The starting design is a 64-residue minibinder whose two helices lie against a largely helical surface of a YdaS family helix-turn-helix protein from Dyella.

Target sequence: MSAHTAEQDFPERIQLLIERAGGVGALARCCGVTARTVNNWSRGRGDISRHRCVVLARAMGISALWLVSGEGGMTDDDVPAPDAPAHKTGVDSERLAAALQMLQSYIVLAGGALSVAQRAEAIVELYTMLAEPPDATRVIAFHKKLAGCLRGNGQAPPA

Starting design: MSKKEKEYLKANDEKQDAFSDLIKKIKEHLEGEISDEELEKSYDRYFNAFRAYMKAKKELEEEQ

The predicted pose of the binder on its target:
């Protein structure tokens, strides 16, 4: 029966859309389905029909091809380049580059090294903060955690 | 030059200035020379400048 496999990262793409819409209920209302249906999609359960793909893509202003297959950019008129800013869960290459620049500059200033996992966590935090400004407490906590990681680590193994 | 182009260039300049200031303040904070509050202001300036830059860039691209 199901020789066809789900597209790589389809549930993750649905999770991105949930975040973009502001919640499971919001996405469900946006595309005219139940919250249970959206949850099932996000967990890799159930099929999304061609018609529902078009409805969802239109409602969210995204590419149906990207939604179904992961090919191209999230928006219709953009293969890799982001014409629209990514929401807090999407990947914006320029925002990612800024996060990488900030982290690299921080490491150069502080000295030391971070493990691959520590770098990834820091990049994710910076990437998020660049889209949605955090409160002062979160910013300072991030800075101090990063400084602590750099002081507590010796030379990290190469990635 | 269009209004959107002027806003883009201004936002880019502020983003660069804010980043340079942030790097300086991170160094000073790591050395114990400034308070958490002063450091936070520099992070906030840069985050706001980056968002303004991305918004201005998107709006300019939509004009074209």
């Amino acid at each position: 029966m199901s020789a066809h496999t789900a597209e790589q990262d389809f549930p993750e793409r649905i999770q991105l859309l949930i975040e973009r819409a502001g919640g499971v209920g919001a996405l469900a209302r946006c595309c005219g389905v139940t919250a249970r249906t959206v949850n099932n999609w996000s967990r890799g359960r159930g099929d999304i029909s061609r018609h529902r793909c078009v409805v969802l893509a239109r409602a969210m202003g995204i590419s149906a091809l990207w939604l179904v297959s992961g090919e191209g950019g999230m928006t219709d008129d953009d293969v890799p380049a982001p014409d629209a800013p990514a929401h807090k869960t999407g990947v914006d290459s320029e925002r990612l580059a800024a996060a990488l620049q900030m982290l690299q500059s921080y490491i150069v200033l502080a000295g030391g090294a971070l493990s691959v996992a520590q770098r990834a966590e820091a990049i994710v935090e910076l990437y998020t903060m660049l889209a949605e400004p955090p409160d002062a407490t979160r910013v300072i906590a991030f800075h101090k955690k990063l400084a602590g990681c750099l002081r507590g680590n010796g030379q990290a193994p190469p990635a | 030059m269009s209004k959107k182009e002027k806003e883009y260039l201004k936002a880019n300049d502020e983003k660069q200035d804010a980043f340079s200031d942030l790097i300086k303040k991170i160094k000073e904070h790591l050395e114990g020379e400034i308070s958490d509050e002063e450091l936070e202001k520099s992070y906030d300036r840069y985050f706001n400048a980056f968002r303004a830059y991305m918004k201005a860039k998107k709006e300019l691209e939509e004009e074209q």

On the binder's first helix, Phe19, Ile23, Ile26, Lys27 and Leu30 follow the target from Gln101 to Ala110, and His29 hydrogen-bonds to the target's His143. On the second, Asp36 forms a salt bridge with the target's Lys144, while Leu39 and Glu40 rest against its Ile140. The binder's Tyr43, Tyr46, Phe47 and Phe50 cover a mostly nonpolar patch that includes the target's Met102, Leu130 and Val139, with Tyr43 also hydrogen-bonding to His143. At the far end, the binder's Tyr53, Met54 and Lys57 meet the target's Glu94.

All structures and binding outcomes here are computed rather than measured. Each round edits the parent sequence, the best design so far, and is compared with it. Residues numbered up to 64 below are the binder's, and higher numbers are the target's.

## Round 1: positions 19 and 36

Changing phenylalanine 19 to histidine and aspartate 36 to leucine gives a design that ranks worse. His19 keeps the target's Gln101 but loses Met102. Leu36 touches Ile140, His143 and Lys144, yet has no charge to pair with the lysine. The added contact may not repay the lost salt bridge, though either edit could be responsible. The parent sequence stays.

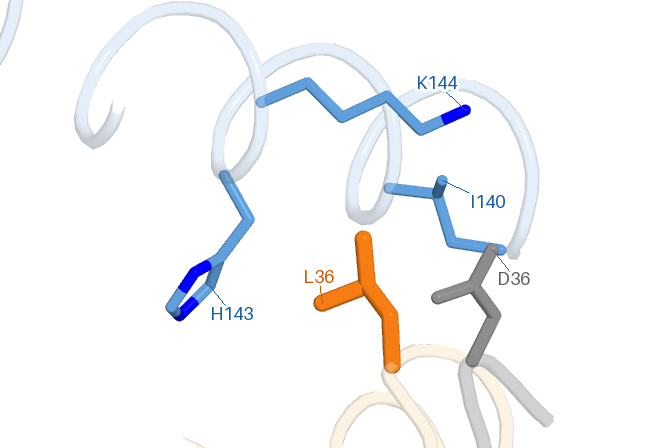
Aspartate 36 to leucine near Ile140, His143 and Lys144, with the old side chain gray, the new one orange and target residues blue. Each close-up shows one of several predicted models, with close polar atoms joined by dashes; the text counts only contacts that most of the models share.

## Round 2: positions 27 and 36

With lysine 27 to asparagine and aspartate 36 to alanine, the binder is predicted to bind worse. Both side chains are shorter: Asn27 only grazes the target's Leu109, and Ala36 hardly reaches Ile140. The salt bridge to Lys144 disappears, as does the hydrogen bond from the binder's Tyr43 to His143. Neither edit is kept.

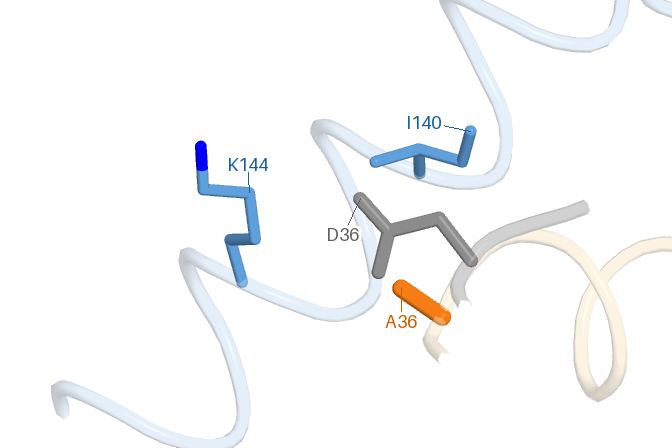
Aspartate 36 to alanine, with the target's Ile140 and Lys144.

## Round 3: positions 43 and 51

Tyrosine 43 to histidine, paired with arginine 51 to phenylalanine, ranks worse. His43 hydrogen-bonds to the target's Tyr106 but gives up Met102 and His143. Phe51 spreads along Leu130 to Pro133, where arginine met only the proline. That wider contact at the edge plausibly fails to offset a smaller ring at the center, and the pair is dropped.

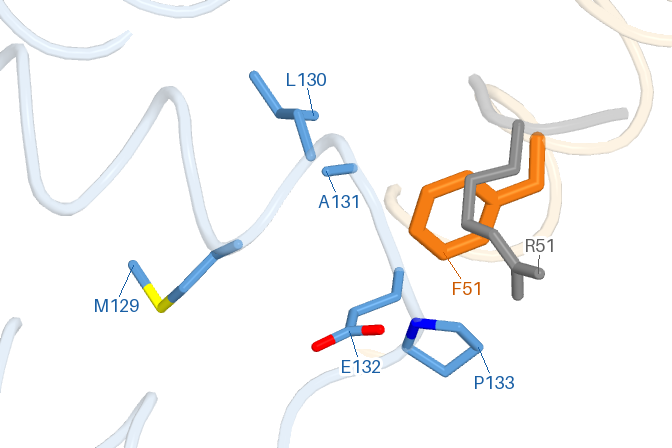
Arginine 51 to phenylalanine beside target residues Met129 to Pro133.

## Round 4: positions 19 and 40

Phenylalanine 19 to leucine and glutamate 40 to tyrosine leave the ranking about the same. Leu19 loses the target's Met102. Tyr40 retains the glutamate's contacts with Ala136 and Ile140 and adds Asp135 and Val139. A loss and a gain may cancel, or both edits may matter little. The parent sequence is retained.

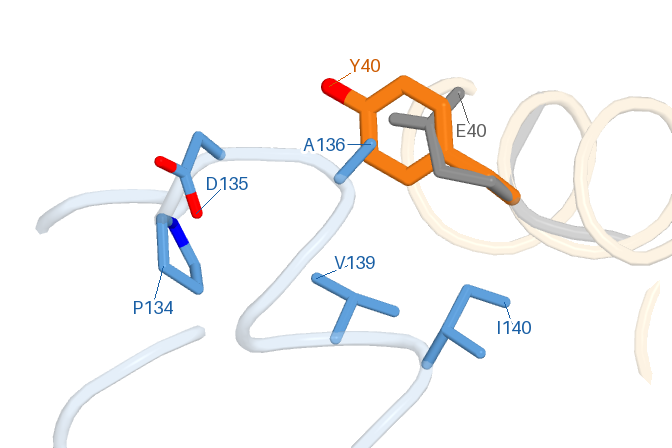
Glutamate 40 to tyrosine beside the target's Asp135, Ala136, Val139 and Ile140.

## Round 5: positions 36 and 39

The design carrying aspartate 36 to glutamine and leucine 39 to glutamate is predicted to bind far worse. Neutral Gln36 forfeits the salt bridge to the target's Lys144. Glu39 gains a hydrogen bond to His143 but leaves Ile140, and the binder's His29 loses its own bond to His143. A carboxylate probably suits this partly nonpolar spot poorly. Both edits are discarded.

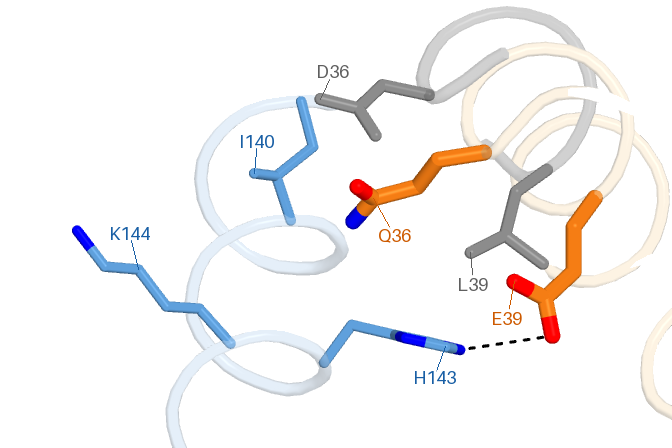
Aspartate 36 to glutamine and leucine 39 to glutamate, with the target's Ile140, His143 and Lys144.

## Round 6: positions 26 and 58

Isoleucine 26 to proline with lysine 58 to serine ranks far worse. Position 58 has no steady target contact before or after. Pro26 keeps only Tyr106, losing Leu109 and His143, and the binder's Lys27 and Leu30 also shed contacts. Proline cannot donate a backbone hydrogen bond, so a disturbed first helix is the likely cause. Nothing carries forward.

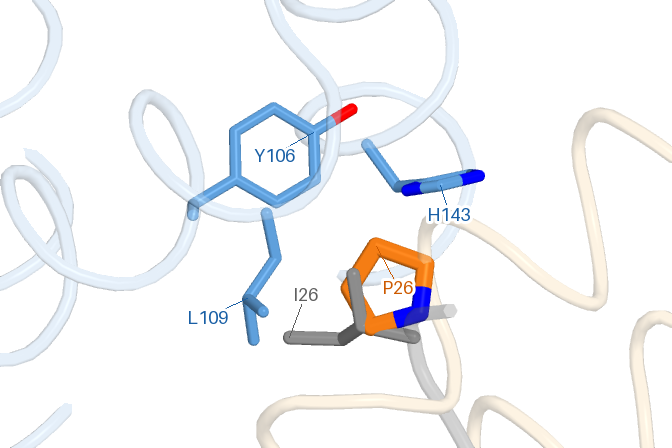
Isoleucine 26 to proline, with the target's Tyr106, Leu109 and His143.

## Round 7: positions 19 and 58

Predicted binding is essentially unchanged by phenylalanine 19 to tyrosine and lysine 58 to arginine. Tyr19 preserves the ring's contacts with the target's Gln101 and Met102 and adds hydrogen bonds to Ser105 and the Gln101 backbone. Arg58 stays out of the interface. The new bonds may simply replace bonds to water, and the parent sequence stands.

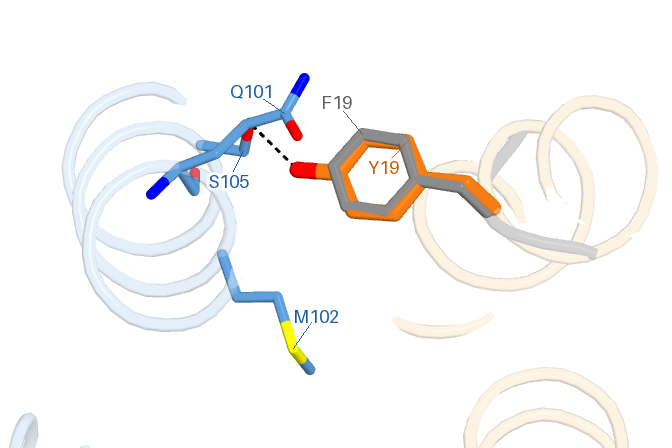
Phenylalanine 19 to tyrosine, with the target's Gln101, Met102 and Ser105.

## Round 8: positions 43 and 46

After tyrosine 43 to isoleucine and tyrosine 46 to alanine, the design ranks far worse. The original rings both meet the target's Met102 and between them reach Leu130, Val139 and His143. The variant cannot be placed reliably on the target, so its contacts are unknown. Removing both rings probably hollows out the interface, and the edits are set aside.

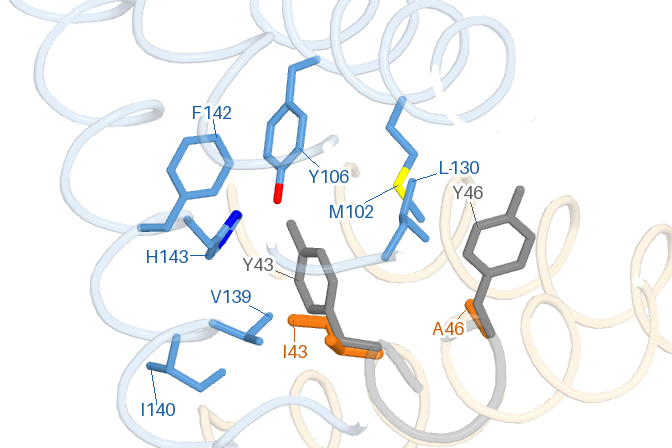
Tyrosine 43 to isoleucine and tyrosine 46 to alanine, with target residues including Met102, Leu130, Val139 and His143.

## Round 9: positions 40 and 43

Glutamate 40 to aspartate and tyrosine 43 to glutamate yield a binder that is predicted to bind far worse. Asp40 keeps the target's Ala136 and Ile140 and adds Val139. Glu43 hydrogen-bonds to both Tyr106 and His143 but no longer reaches Met102. Burying a charge in place of a ring likely costs more than these bonds return. The parent sequence is unchanged.

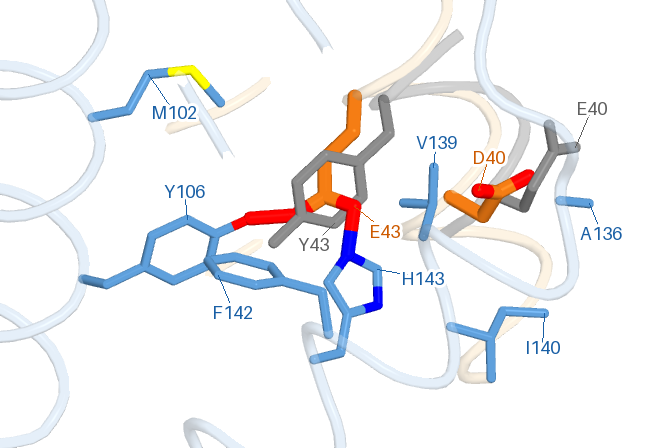
Tyrosine 43 to glutamate and glutamate 40 to aspartate, with target residues including Met102, Tyr106, Val139 and His143.

## Round 10: positions 31 and 40

Glutamate 31 to aspartate together with glutamate 40 to tyrosine ranks better. Neither residue at 31 contacts the target steadily. Tyr40 again covers Asp135, Ala136, Val139 and Ile140, and the binder's Phe47 gains Pro133. A broad ring on this mostly nonpolar surface is the plausible source of the gain, which would imply that Leu19 masked it in round 4, although tyrosine is not tested alone. Both edits enter the parent sequence.

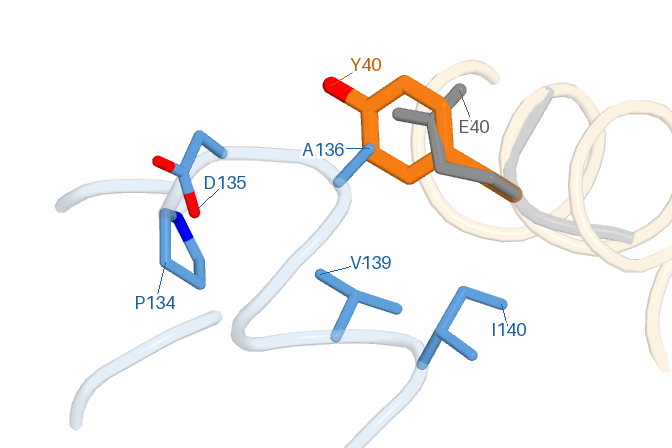
Glutamate 40 to tyrosine, with the target's Pro134, Asp135, Ala136, Val139 and Ile140.

## Round 11: positions 26 and 30

With isoleucine 26 to leucine and leucine 30 to glutamate, the design is predicted to bind better. Leu26 retains only the target's Tyr106, while Glu30 leaves Ala110 to lie against Tyr106 and hydrogen-bond to it. The binder's Ile23 loosens from Ser105 and Leu109, and His29 loses its bond to His143. The new hydrogen bond may help, as may leucine's preference for helices, but the contacts alone do not explain the gain. Both edits carry forward.

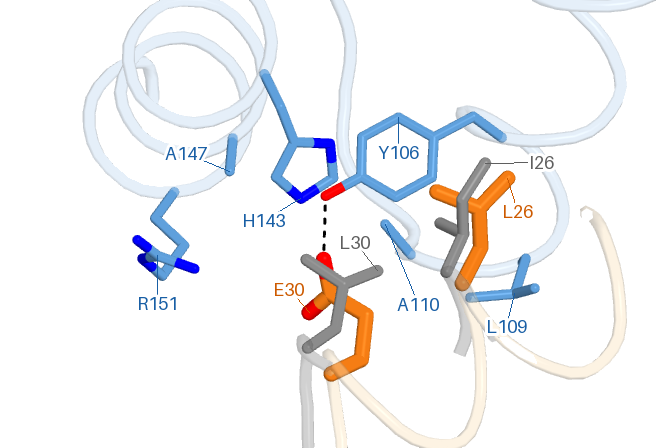
Leucine 30 to glutamate and isoleucine 26 to leucine, with target residues including Tyr106, Leu109, Ala110 and His143.

## Round 12: positions 22 and 30

Leucine 22 to histidine and glutamate 30 to tryptophan rank far worse as a pair. Where Leu22 only brushed the target's Met102, His22 hydrogen-bonds to Tyr106 and His143. Trp30 trades Tyr106 for Leu109, Ala110, Ala147, Leu150 and Arg151. The binder shifts, its Tyr43 loses the bond to His143, and its Phe47 leaves Met102 and Met129. The new contacts appear to come at the expense of the central ones, and neither edit is adopted.

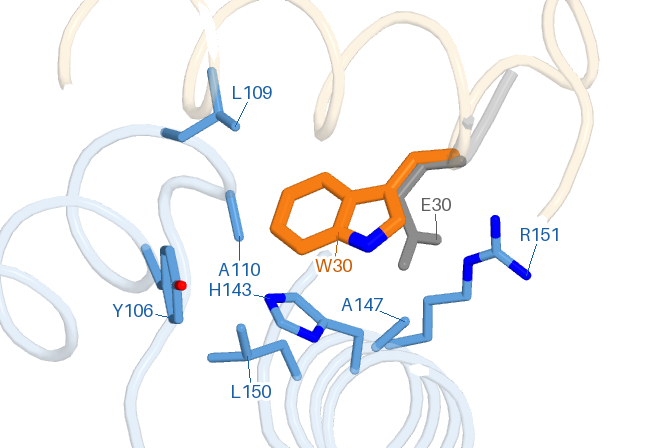
Glutamate 30 to tryptophan, with the old binder laid onto the new pose and target residues including Tyr106, Leu109, Ala147 and Arg151.

## Round 13: positions 22 and 50

The binder with leucine 22 to methionine and phenylalanine 50 to aspartate is predicted to bind far worse. Met22 makes fuller contact with the target's Met102. Asp50 keeps Leu130 but loses Arg95 and Ala98, and the binder's Tyr53 loses its hydrogen bond to Glu94. A small charged group probably cannot replace the ring's nonpolar coverage. The parent sequence stays.

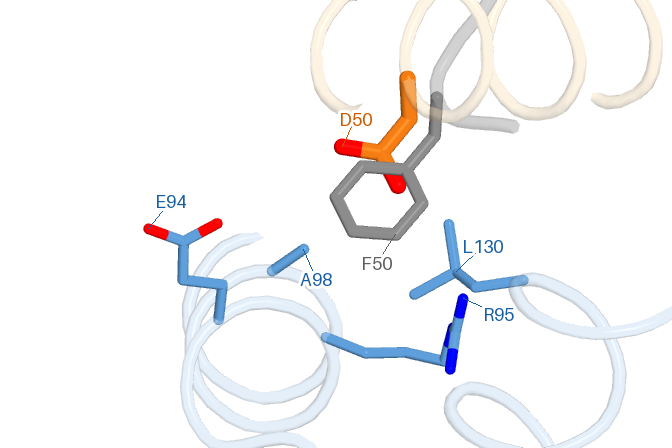
Phenylalanine 50 to aspartate, with the target's Glu94, Arg95, Ala98 and Leu130.

## Round 14: positions 46 and 53

Changing tyrosine 46 to serine and tyrosine 53 to serine produces a design that ranks far worse. Ser46 loses the target's Leu130 and scarcely reaches Met102, while Ser53 no longer bonds to Glu94. The binder's Tyr43 also leaves Met102, and Glu30 leaves Tyr106. As in round 8, shrinking position 46 may open a gap over the nonpolar patch. Both edits are dropped.

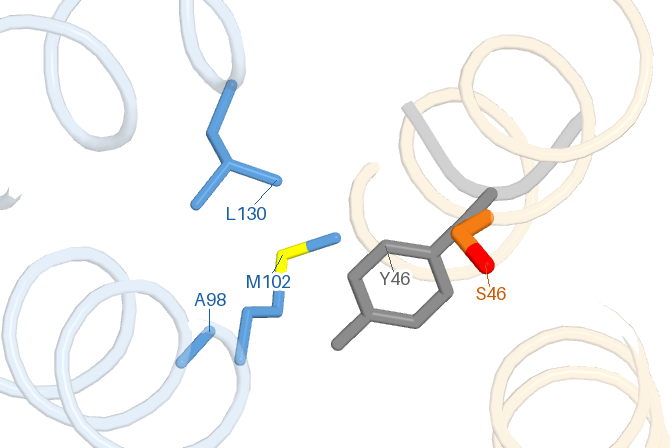
Tyrosine 46 to serine, with the target's Ala98, Met102 and Leu130.

## Round 15: positions 26 and 39

Leucine 26 to histidine plus leucine 39 to phenylalanine is predicted to bind far worse. Each new residue keeps its predecessor's target partners, Tyr106 for His26 and Ile140 and His143 for Phe39, so these contacts do not explain the result. Nearby, the binder's Glu30 loses Tyr106 and its Tyr40 loses Ile140, suggesting that the rigid rings crowd their neighbors. The leucines remain.

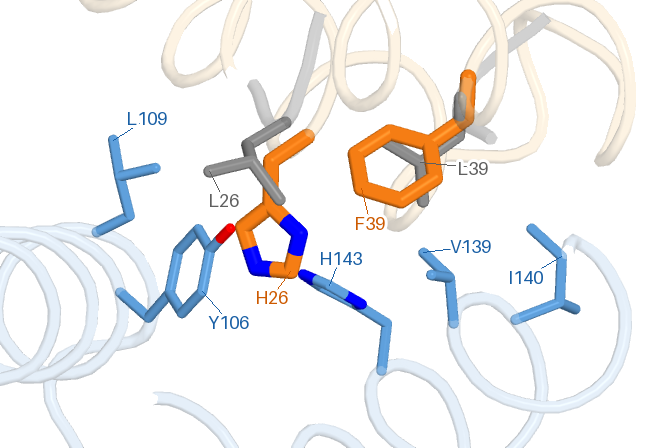
Leucine 26 to histidine and leucine 39 to phenylalanine, with target residues including Tyr106, Ile140 and His143.

## Round 16: positions 30 and 40

Glutamate 30 to phenylalanine and tyrosine 40 to isoleucine give a far worse ranking. Phe30 touches the target's Ala110 instead of bonding to Tyr106. Ile40 keeps Ala136 and Ile140 but loses Asp135 and Val139. The variant undoes contacts gained in both rounds 10 and 11, so the loss cannot be assigned to one edit. Neither is kept.

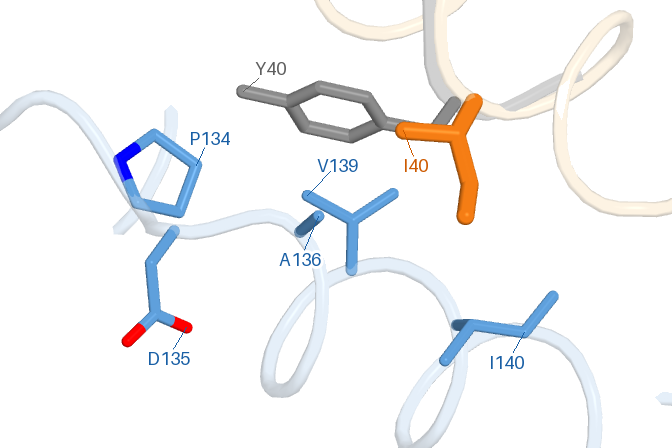
Tyrosine 40 to isoleucine, with the target's Asp135, Ala136, Val139 and Ile140.

## Round 17: positions 36 and 40

With aspartate 36 to glutamine and tyrosine 40 to phenylalanine, the design ranks worse. Gln36 again gives up the salt bridge to the target's Lys144. Phe40 retains Asp135, Ala136 and Val139, but both it and the binder's Leu39 lose Ile140. Either the missing charge or the missing hydroxyl could matter, and the parent sequence stands.

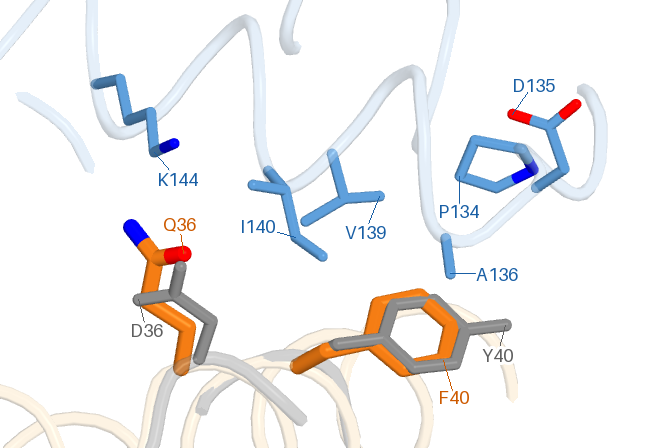
Tyrosine 40 to phenylalanine and aspartate 36 to glutamine, with target residues including Asp135, Val139, Ile140 and Lys144.

## Round 18: positions 36 and 43

Aspartate 36 to glutamate combined with tyrosine 43 to asparagine is predicted to bind far worse. Glu36 preserves the salt bridge to the target's Lys144 but leaves Ile140. Asn43, like the glutamate of round 9, bonds to Tyr106 and His143 yet loses Met102, and the binder's Glu30 parts from Tyr106. This again suggests that polar bonds cannot substitute for the ring. The pair is discarded.

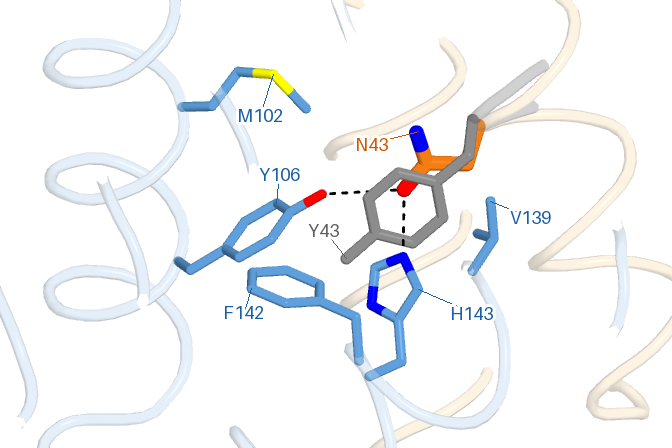
Tyrosine 43 to asparagine, with target residues including Met102, Tyr106, Val139 and His143.

## Round 19: positions 23 and 43

Isoleucine 23 to tyrosine with tyrosine 43 to phenylalanine ranks worse. Tyr23 makes fuller contact with the target's Ser105 and Leu109. Phe43 keeps Met102, Val139 and His143 but cannot hydrogen-bond, and the binder's Glu30 leaves Tyr106 for a salt bridge with Arg151. The hydroxyl at 43 may therefore count, although the bulkier residue at 23 could also be responsible. Neither edit carries forward.

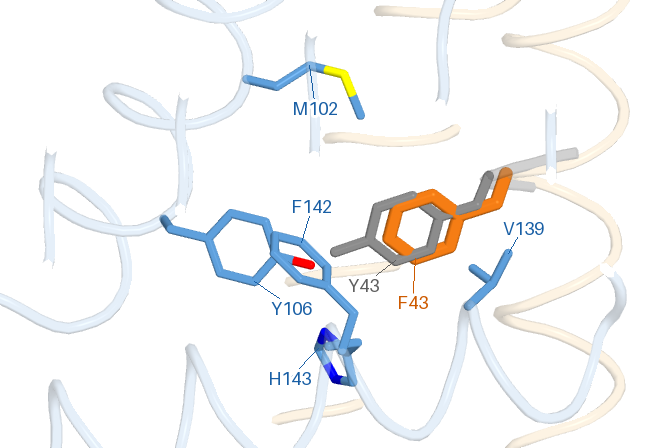
Tyrosine 43 to phenylalanine, with target residues including Met102, Val139 and His143.

## What the predictions favor

The best design is the one from round 11, which is predicted to bind far better than the start and has a confidently modelled interface. It carries isoleucine 26 to leucine, leucine 30 to glutamate, glutamate 31 to aspartate and glutamate 40 to tyrosine.

Final design: MSKKEKEYLKANDEKQDAFSDLIKKLKEHEDGEISDEELYKSYDRYFNAFRAYMKAKKELEEEQ

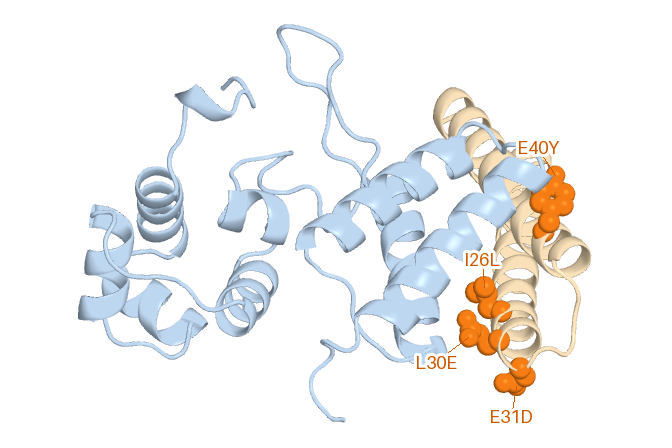
The whole final complex, with the target pale blue, the binder pale orange and side chains that differ from the start as orange spheres.

Because the edits come in pairs, preferences at single positions are inferences. The predictions favor an aromatic center on the binder's second helix, with Tyr43, Tyr46, Phe47 and Phe50 covering the target's Ala98, Met102, Leu130 and Val139, though Phe47 itself is never varied. Every design that replaces Tyr43, which both covers Met102 and bonds to His143, ranks worse. Beside this center, they favor tyrosine at 40 over the target's Asp135 to Ile140, leucine at 39 against Ile140, and aspartate at 36 opposite Lys144. The binder's Tyr53 and Lys57 supply polar partners for Glu94.

On the first helix, the predictions favor leucine at 26 with glutamate at 30, both meeting the target's Tyr106, and accept phenylalanine or tyrosine at 19. They disfavor proline within this helix, large rings at 30, neutral residues at 36, and above all small or charged residues in place of the central rings, even where these add hydrogen bonds.